Mutations of a minibinder against Bradyrhizobium phosphoglycolate phosphatase

A loop isoleucine, ringed by hydrophobic binder side chains, is the most distinctive residue of this site on phosphoglycolate phosphatase from Bradyrhizobium. All structures and binding changes described here are computed, not measured.

Target sequence: MDPNFNNHEQTYRATTALGSRMKSAIVFDWNGTLLDDANAVLQTVNAILSRFSRATVDMQRFREEFELPLSVLYRNLDMSEDEVEVVHSNDSAIFHDTYESLASKALLRKGARNILLAAHRQAVQTVILSNHIVEPIRVQVRRLGIKSCVTEILAFESRATQFRSMSKEDRLRLYMQANDLSVERTVVVGDMPIETEIARNLGLISVSITGGFVSESRLRAARPDYMIHDHHDLVPILQKHRILN

Starting binder, 94 residues: MTKEEVLKEMDEIQEELLKIMDSPKYREAFLRDRDIMKESVEKGDISNVLFLFFMAYMMTGGPPIGQPPEFELYWELLFLVMDYLKELEEKEEQ

Here is the predicted structure of the unmutated complex.
Amino acid sequence: MDPNFNNHEQTYRATTALGSRMKSAIVFDWNGTLLDDANAVLQTVNAILSRFSRATVDMQRFREEFELPLSVLYRNLDMSEDEVEVVHSNDSAIFHDTYESLASKALLRKGARNILLAAHRQAVQTVILSNHIVEPIRVQVRRLGIKSCVTEILAFESRATQFRSMSKEDRLRLYMQANDLSVERTVVVGDMPIETEIARNLGLISVSITGGFVSESRLRAARPDYMIHDHHDLVPILQKHRILN
Amino acid sequence: MTKEEVLKEMDEIQEELLKIMDSPKYREAFLRDRDIMKESVEKGDISNVLFLFFMAYMMTGGPPIGQPPEFELYWELLFLVMDYLKELEEKEEQ
């Protein structure tokens, strides 16, 4: 009989091990948060606006008006329903050529690689949480040389309808339960208000980063716990909450 | 799946989708995207399919349940093609 497994000390160790298995995590959105692709989308939108003889918009106006689905953005920029239909039916090639030429070269946001490497060295989970599809994200993660630094990609990956019905919040909640993640030591970083809302609903720390798809004023209106401008600013927050040393 | 099996299933999904898609402009756009997917299957090249996924993400905000049936079929088509091309890439890397 193994004495280390069936005595009071073994039960105490299992309880202690369970407590010590409460883990830290950094949860990142992808587009606009880790991937620096906002300019690629802006230039594509401007190419489409120019096709309709409309004035281009600068990054500030773009961030004030940005919404998904893009039909909402086009309407916010005063395109008619008929014009939006033409974009979808006739201008996909322009979107493809313009976006792909810029996005294939898109880098990580400033400071993102440093955070991913630091988290990896300290065995802190780094999780990508996105409404995008897993495989396009995996390709970019591989291209950018950060595959070994990403613990998990929580995005859509299956034809199964039930998986497509889960919200970003549901996916994160289930992941946290399955991996014993500590709410006090988990931070959500995003460039849109939805990340702040998810963090609030799950009791997590929220960090909004400017310089993505959404303006600072719209981010502040969601009342995140912290605002940063690039990922270098994340370090002292992570240290304050004992997520990184 | 073989290339021939994928192309056949793509045709079946296309046929079903075109029965319910009412907008001539959206039908034209869909047929263009289907041609891109078919060419990608023929060439064994995933790059344009990854772009179509990005476009679908931007057009819809992601694939939540409750989208119109034509979008559900479009998503099904994209995943069918993606799964085949991923499997093909994995074999070539071995």

The isoleucine is target Ile133. Binder helix 3 runs past it and across target Phe95 and Tyr99, helix 2 lies near target Glu85 and Ser89, and helix 4 faces target Glu135 and Arg159. Each trial mutates the current lead, initially the starting binder, and is compared with it.

Trial 1. Scoring L50H/F54L suggests much poorer binding. In binder helix 3, Leu50 rests against target Glu135, Pro136 and Val139, while Phe54 sits among target Phe95, Tyr99 and His132. The variant has no reliable pose. A polar histidine and the loss of an aromatic ring could each spoil this largely hydrophobic packing, but their effects cannot be separated.

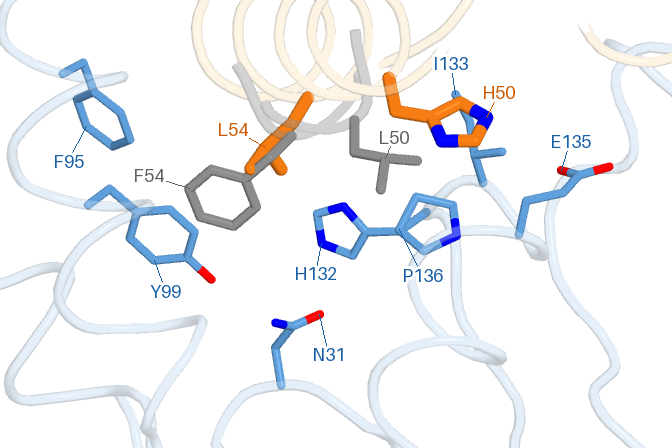
L50H/F54L near target Phe95, Tyr99, His132 and Pro136, with old side chains gray, new ones orange and target residues blue. In every panel, a dashed line is a polar contact in that particular model; the description keeps to bonds found in a majority of the models.

Trial 2. Under Y57I, predicted binding is much worse. Tyr57, in binder helix 3, lies against target Leu68, Asn131 and His132, and the isoleucine variant cannot be placed with confidence. A short, branched side chain probably lacks the reach and flat face that this partly polar surface favors.

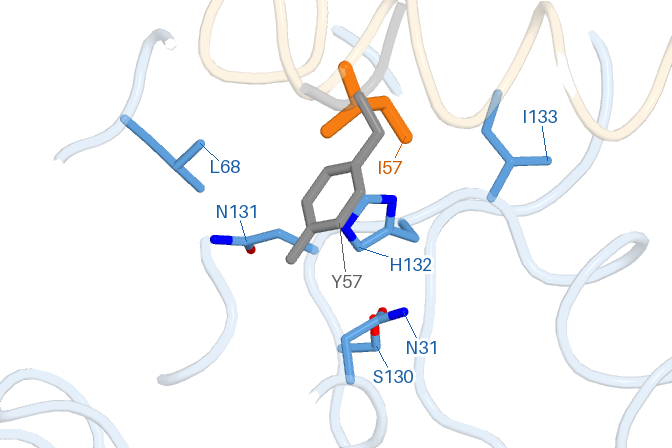
Y57I beside target Leu68, Asn131 and His132.

Trial 3. T60M brings a predicted decline from the current lead. Thr60, in binder helix 3, only grazes target Pro69, and no dependable pose emerges with methionine. The longer side chain may not fit, although so marginal a contact explains little.

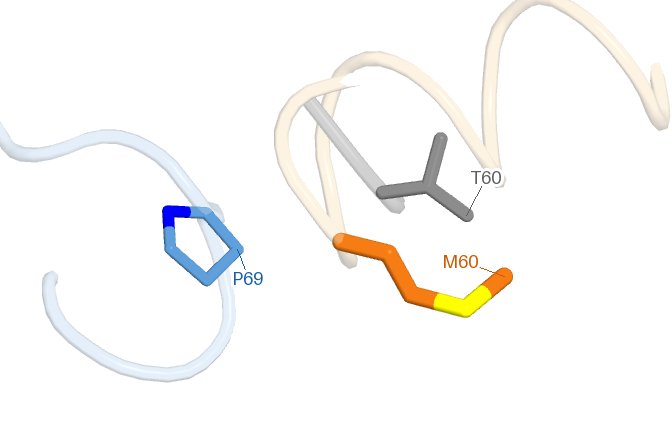
T60M beside target Pro69.

Trial 4. With R32M, modelled binding deteriorates. Arg32, in binder helix 2, hydrogen-bonds to target Ser92 and to the backbone of target Ser89. The variant's placement is uncertain, but methionine cannot donate these bonds, which plausibly accounts for the loss.

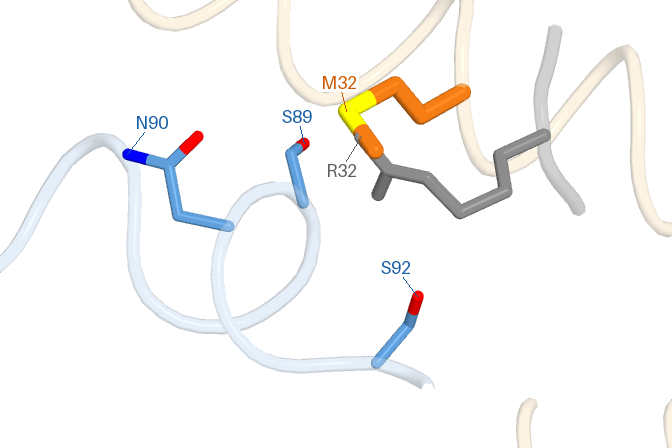
R32M near target Ser89, Asn90 and Ser92.

Trial 5. F53R is flagged for a large predicted loss of affinity. Phe53, in binder helix 3, covers target Ile133, and the arginine variant finds no convincing pose. Placing a charge against this nonpolar side chain probably costs hydration while giving up good packing.

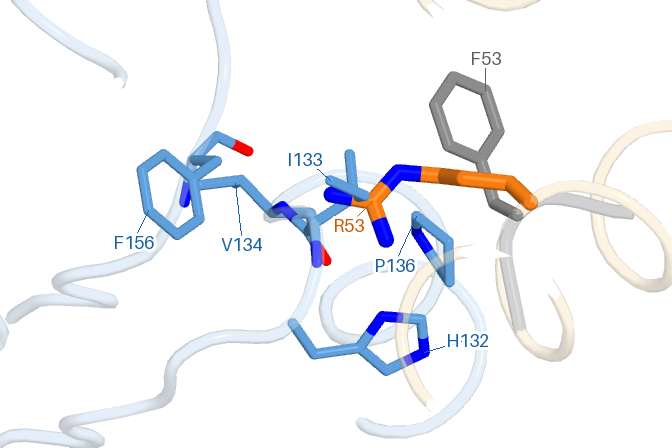
F53R, laid onto the earlier design's pose, near target His132, Ile133 and Pro136.

Trial 6. Y57H is predicted to weaken affinity sharply. The binder again gives up the tyrosine that meets target Leu68, Asn131 and His132, and again its pose is unresolved. Since both histidine and isoleucine fare badly, neither a ring nor hydrophobicity alone seems sufficient, and tyrosine's size or hydroxyl may matter.

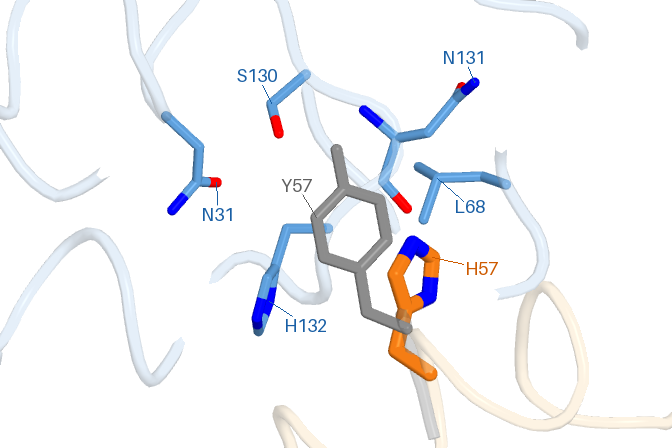
Y57H beside target Leu68, Asn131 and His132.

Trial 7. Scoring K86E suggests far poorer binding. Lys86, in binder helix 4, forms a salt bridge with target Glu135 but also lies near the like charge of target Arg138. No trustworthy pose results from the charge reversal. Repulsion from Glu135 likely outweighs any attraction to Arg138.

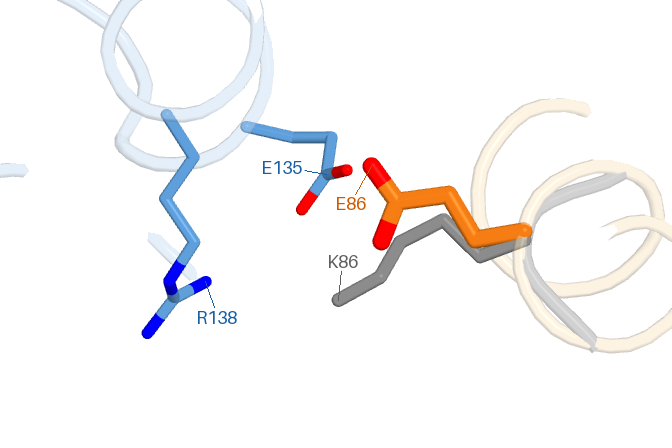
K86E, laid onto the earlier design's pose, near target Glu135 and Arg138.

Trial 8. Under M82F, computed binding is worse. Met82, in binder helix 4, leans on target Glu135, and the phenylalanine variant has no settled position on the target. A bulky, wholly nonpolar ring may suit this charged neighbor less well than flexible methionine does.

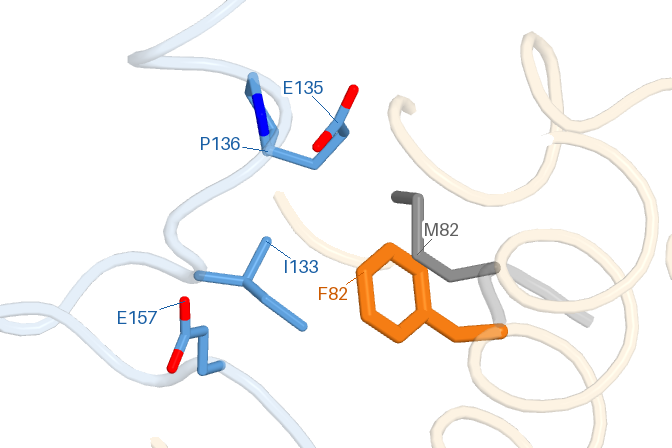
M82F near target Ile133, Glu135, Pro136 and Glu157.

Trial 9. E76D gives a predicted improvement over the current lead. Glu76, in binder helix 4, only brushes target Arg159, whereas Asp76 lightly contacts both Arg159 and Arg164. Binder Ile65 also gains packing against target Arg164. The shorter acid may sit better beside these positive charges, though such faint contacts leave the cause uncertain. E76D is carried forward.

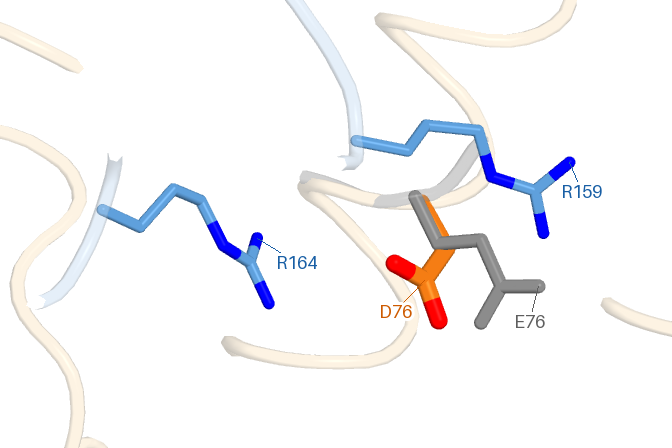
E76D near target Arg159 and Arg164.

Trial 10. With K25P, modelled binding improves. Lys25, in binder helix 2, packs against target Glu85, while Pro25 just reaches target Ser89 and Asn90. In helix 3, binder Leu50 trades target Glu135 for Tyr99, and binder Phe54 gains target Val41 and Ala103. Hydrogen bonds from binder Ser23 to target Glu85 and from binder Arg32 to the target Ser89 backbone disappear. Proline restricts the backbone and may help by reseating the binder more than by any contact of its own. K25P joins the current lead.

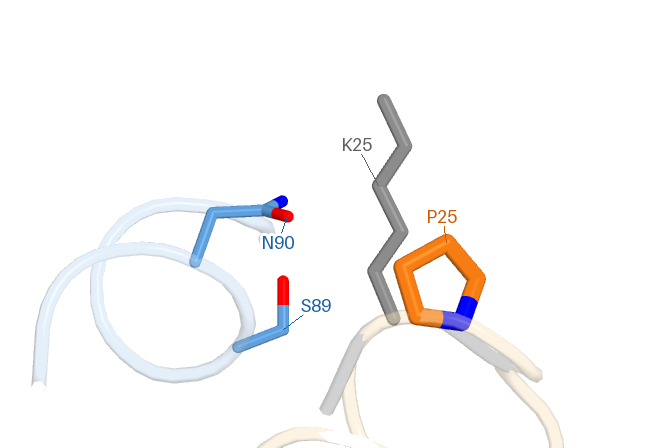
K25P near target Ser89 and Asn90, with the old binder laid onto the new pose.

Trial 11. M59S is flagged for a large predicted drop in affinity. Met59, in binder helix 3, is nestled against target Val87, His88 and Phe95, but Ser59 makes only glancing contact with target Pro69 and His88. Binder Leu50 and Phe51 both leave target Tyr99, and binder Tyr26 leaves target Ser89. Gains elsewhere, including the restored hydrogen bond from binder Arg32, apparently cannot replace the packing methionine supplies in this design.

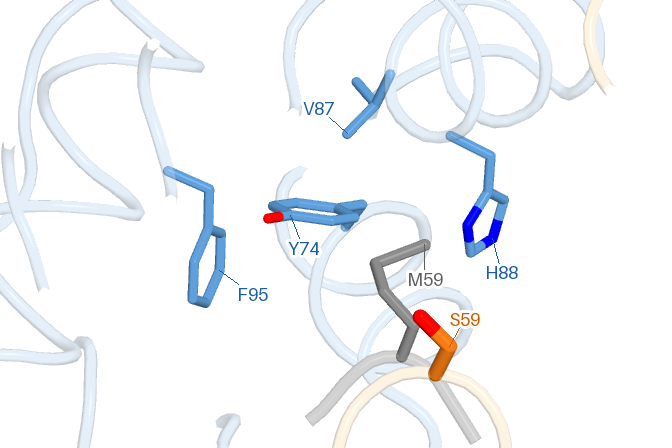
M59S near target Val87, His88 and Phe95.

Trial 12. Y26M/M55K is predicted to improve affinity. In binder helix 2, Met26 keeps the tyrosine's contacts with target His88 and Ser89 and adds Glu85. In helix 3, Lys55 packs against target Ser92 and Phe95 as methionine did, while adding a salt bridge to Asp91 and a hydrogen bond to Ser92. Binder Ser23 and Arg32 recover their hydrogen bonds, although some packing on target Tyr99 and Ala103 is lost. Lysine's nonpolar stem and charged tip suit this mixed surface, but neither mutation can be credited alone. Both are kept.

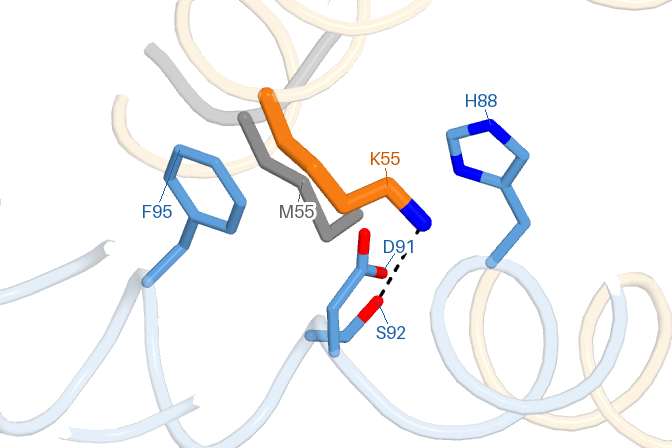
M55K beside target His88, Asp91, Ser92 and Phe95.

Trial 13. Scoring Q14L suggests essentially unchanged binding. Position 14, in binder helix 1, makes no lasting target contact as either glutamine or leucine, which probably explains the indifference. Binder Pro63 slips off target Ile133 without evident cost. The mutation is not adopted.

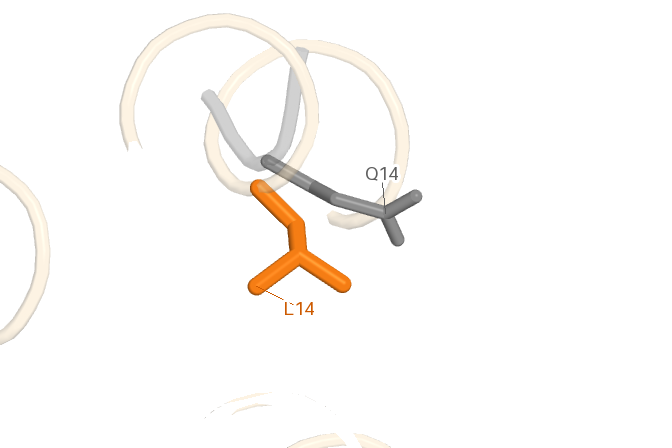
Q14L, with no target residue close enough to be drawn.

Trial 14. Under M82H, predicted binding is about the same. Binder Met82 now contacts target Ile133, Glu135 and Glu157, of which His82 retains only Ile133. Binder Lys86 gains a salt bridge to target Glu157, perhaps offsetting contacts lost by binder Pro63 and Pro64. A smaller, polar ring may suit these acidic surroundings better than phenylalanine, though that was tried in an earlier design. Met82 stays.

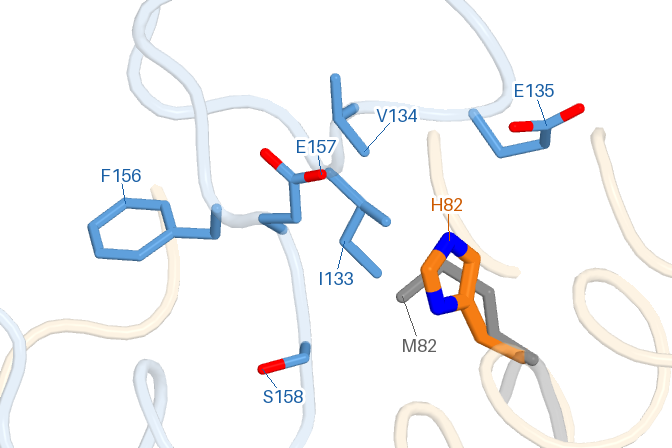
M82H near target Ile133, Glu135 and Glu157.

Trial 15. M59S, repeated on the present design, shows no clear predicted departure from the current lead. Binder Met59 here packs only on target His88, and Ser59 skims target Pro69, Leu70, His88 and Asp91. Binder Met26, Pro63 and Pro64 also shed contacts. The contrast with trial 11 may arise because, after Y26M/M55K, Met59 no longer engages target Val87 and Phe95 and has less to lose. The current lead stands.

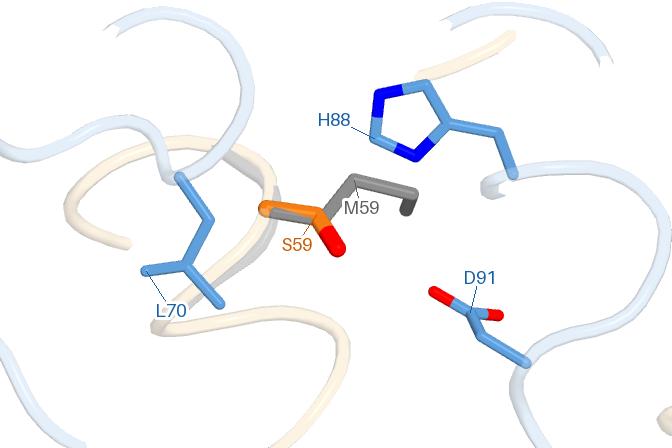
M59S near target Leu70, His88 and Asp91.

Trial 16. With M59S/F71H, modelled binding roughly holds steady. Binder Ser59 again replaces packing on target His88 with light contacts, and position 71, in binder helix 4, stays clear of the target with either side chain. Binder Ser23 and Met26 lose target Glu85, and binder Pro63 loses its hydrogen bond to target Arg164. The match with trial 15 implies that F71H contributes little. Neither mutation is kept.

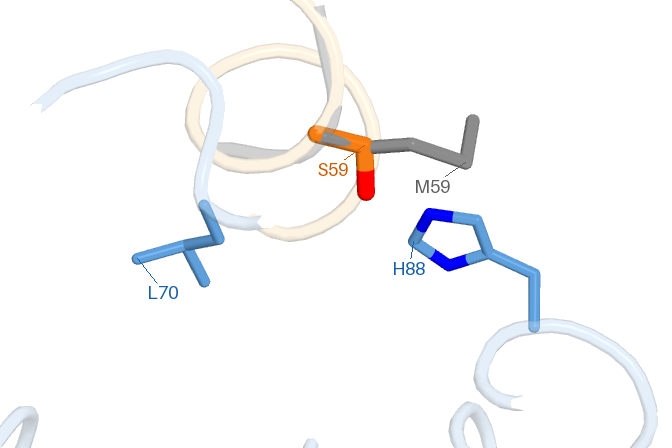
M59S near target Leu70 and His88.

The best design overall is that of trial 12, carrying K25P/Y26M/M55K/E76D. Its predicted binding is far better than that of the starting binder, and its interface is modelled with confidence. In this complex, binder Asp76 forms a salt bridge with target Arg159.

Final binder: MTKEEVLKEMDEIQEELLKIMDSPPMREAFLRDRDIMKESVEKGDISNVLFLFFKAYMMTGGPPIGQPPEFELYWDLLFLVMDYLKELEEKEEQ

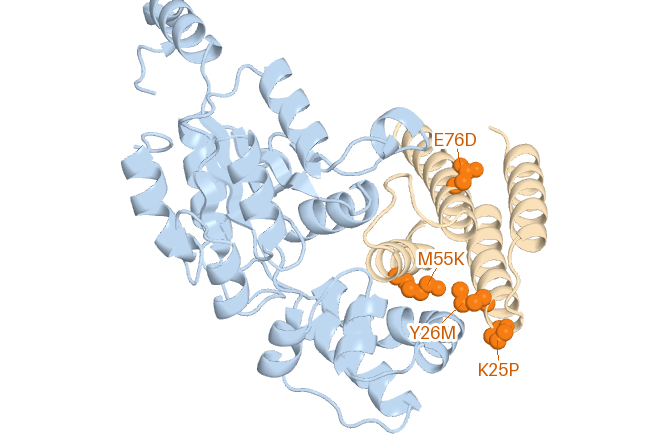
The final complex, with the target pale blue, the binder pale orange and side chains that differ from the start as orange spheres.

The predictions favor a binder whose helix 3 presents large hydrophobic and aromatic side chains: Phe53 on target Ile133, Tyr57 against target Leu68, Asn131 and His132, and Leu50 and Phe54, tested only together, on target Pro136 and Phe95 respectively. Around this core they favor complementary polar groups, with binder Arg32 hydrogen-bonding to target Ser89, Lys86 near target Glu135 and Glu157, and Asp76 near target Arg159. Binder Pro25 is also preferred, as is the pairing of Met26 with a Lys55 that reaches target Asp91.

They disfavor a charge at binder position 53, a smaller side chain at 57, an acid at 86, methionine at 32 or 60, and phenylalanine at 82. Binder positions 14 and 71 appear tolerant, while position 59 seems to need its bulk only when it packs against target Val87 and Phe95.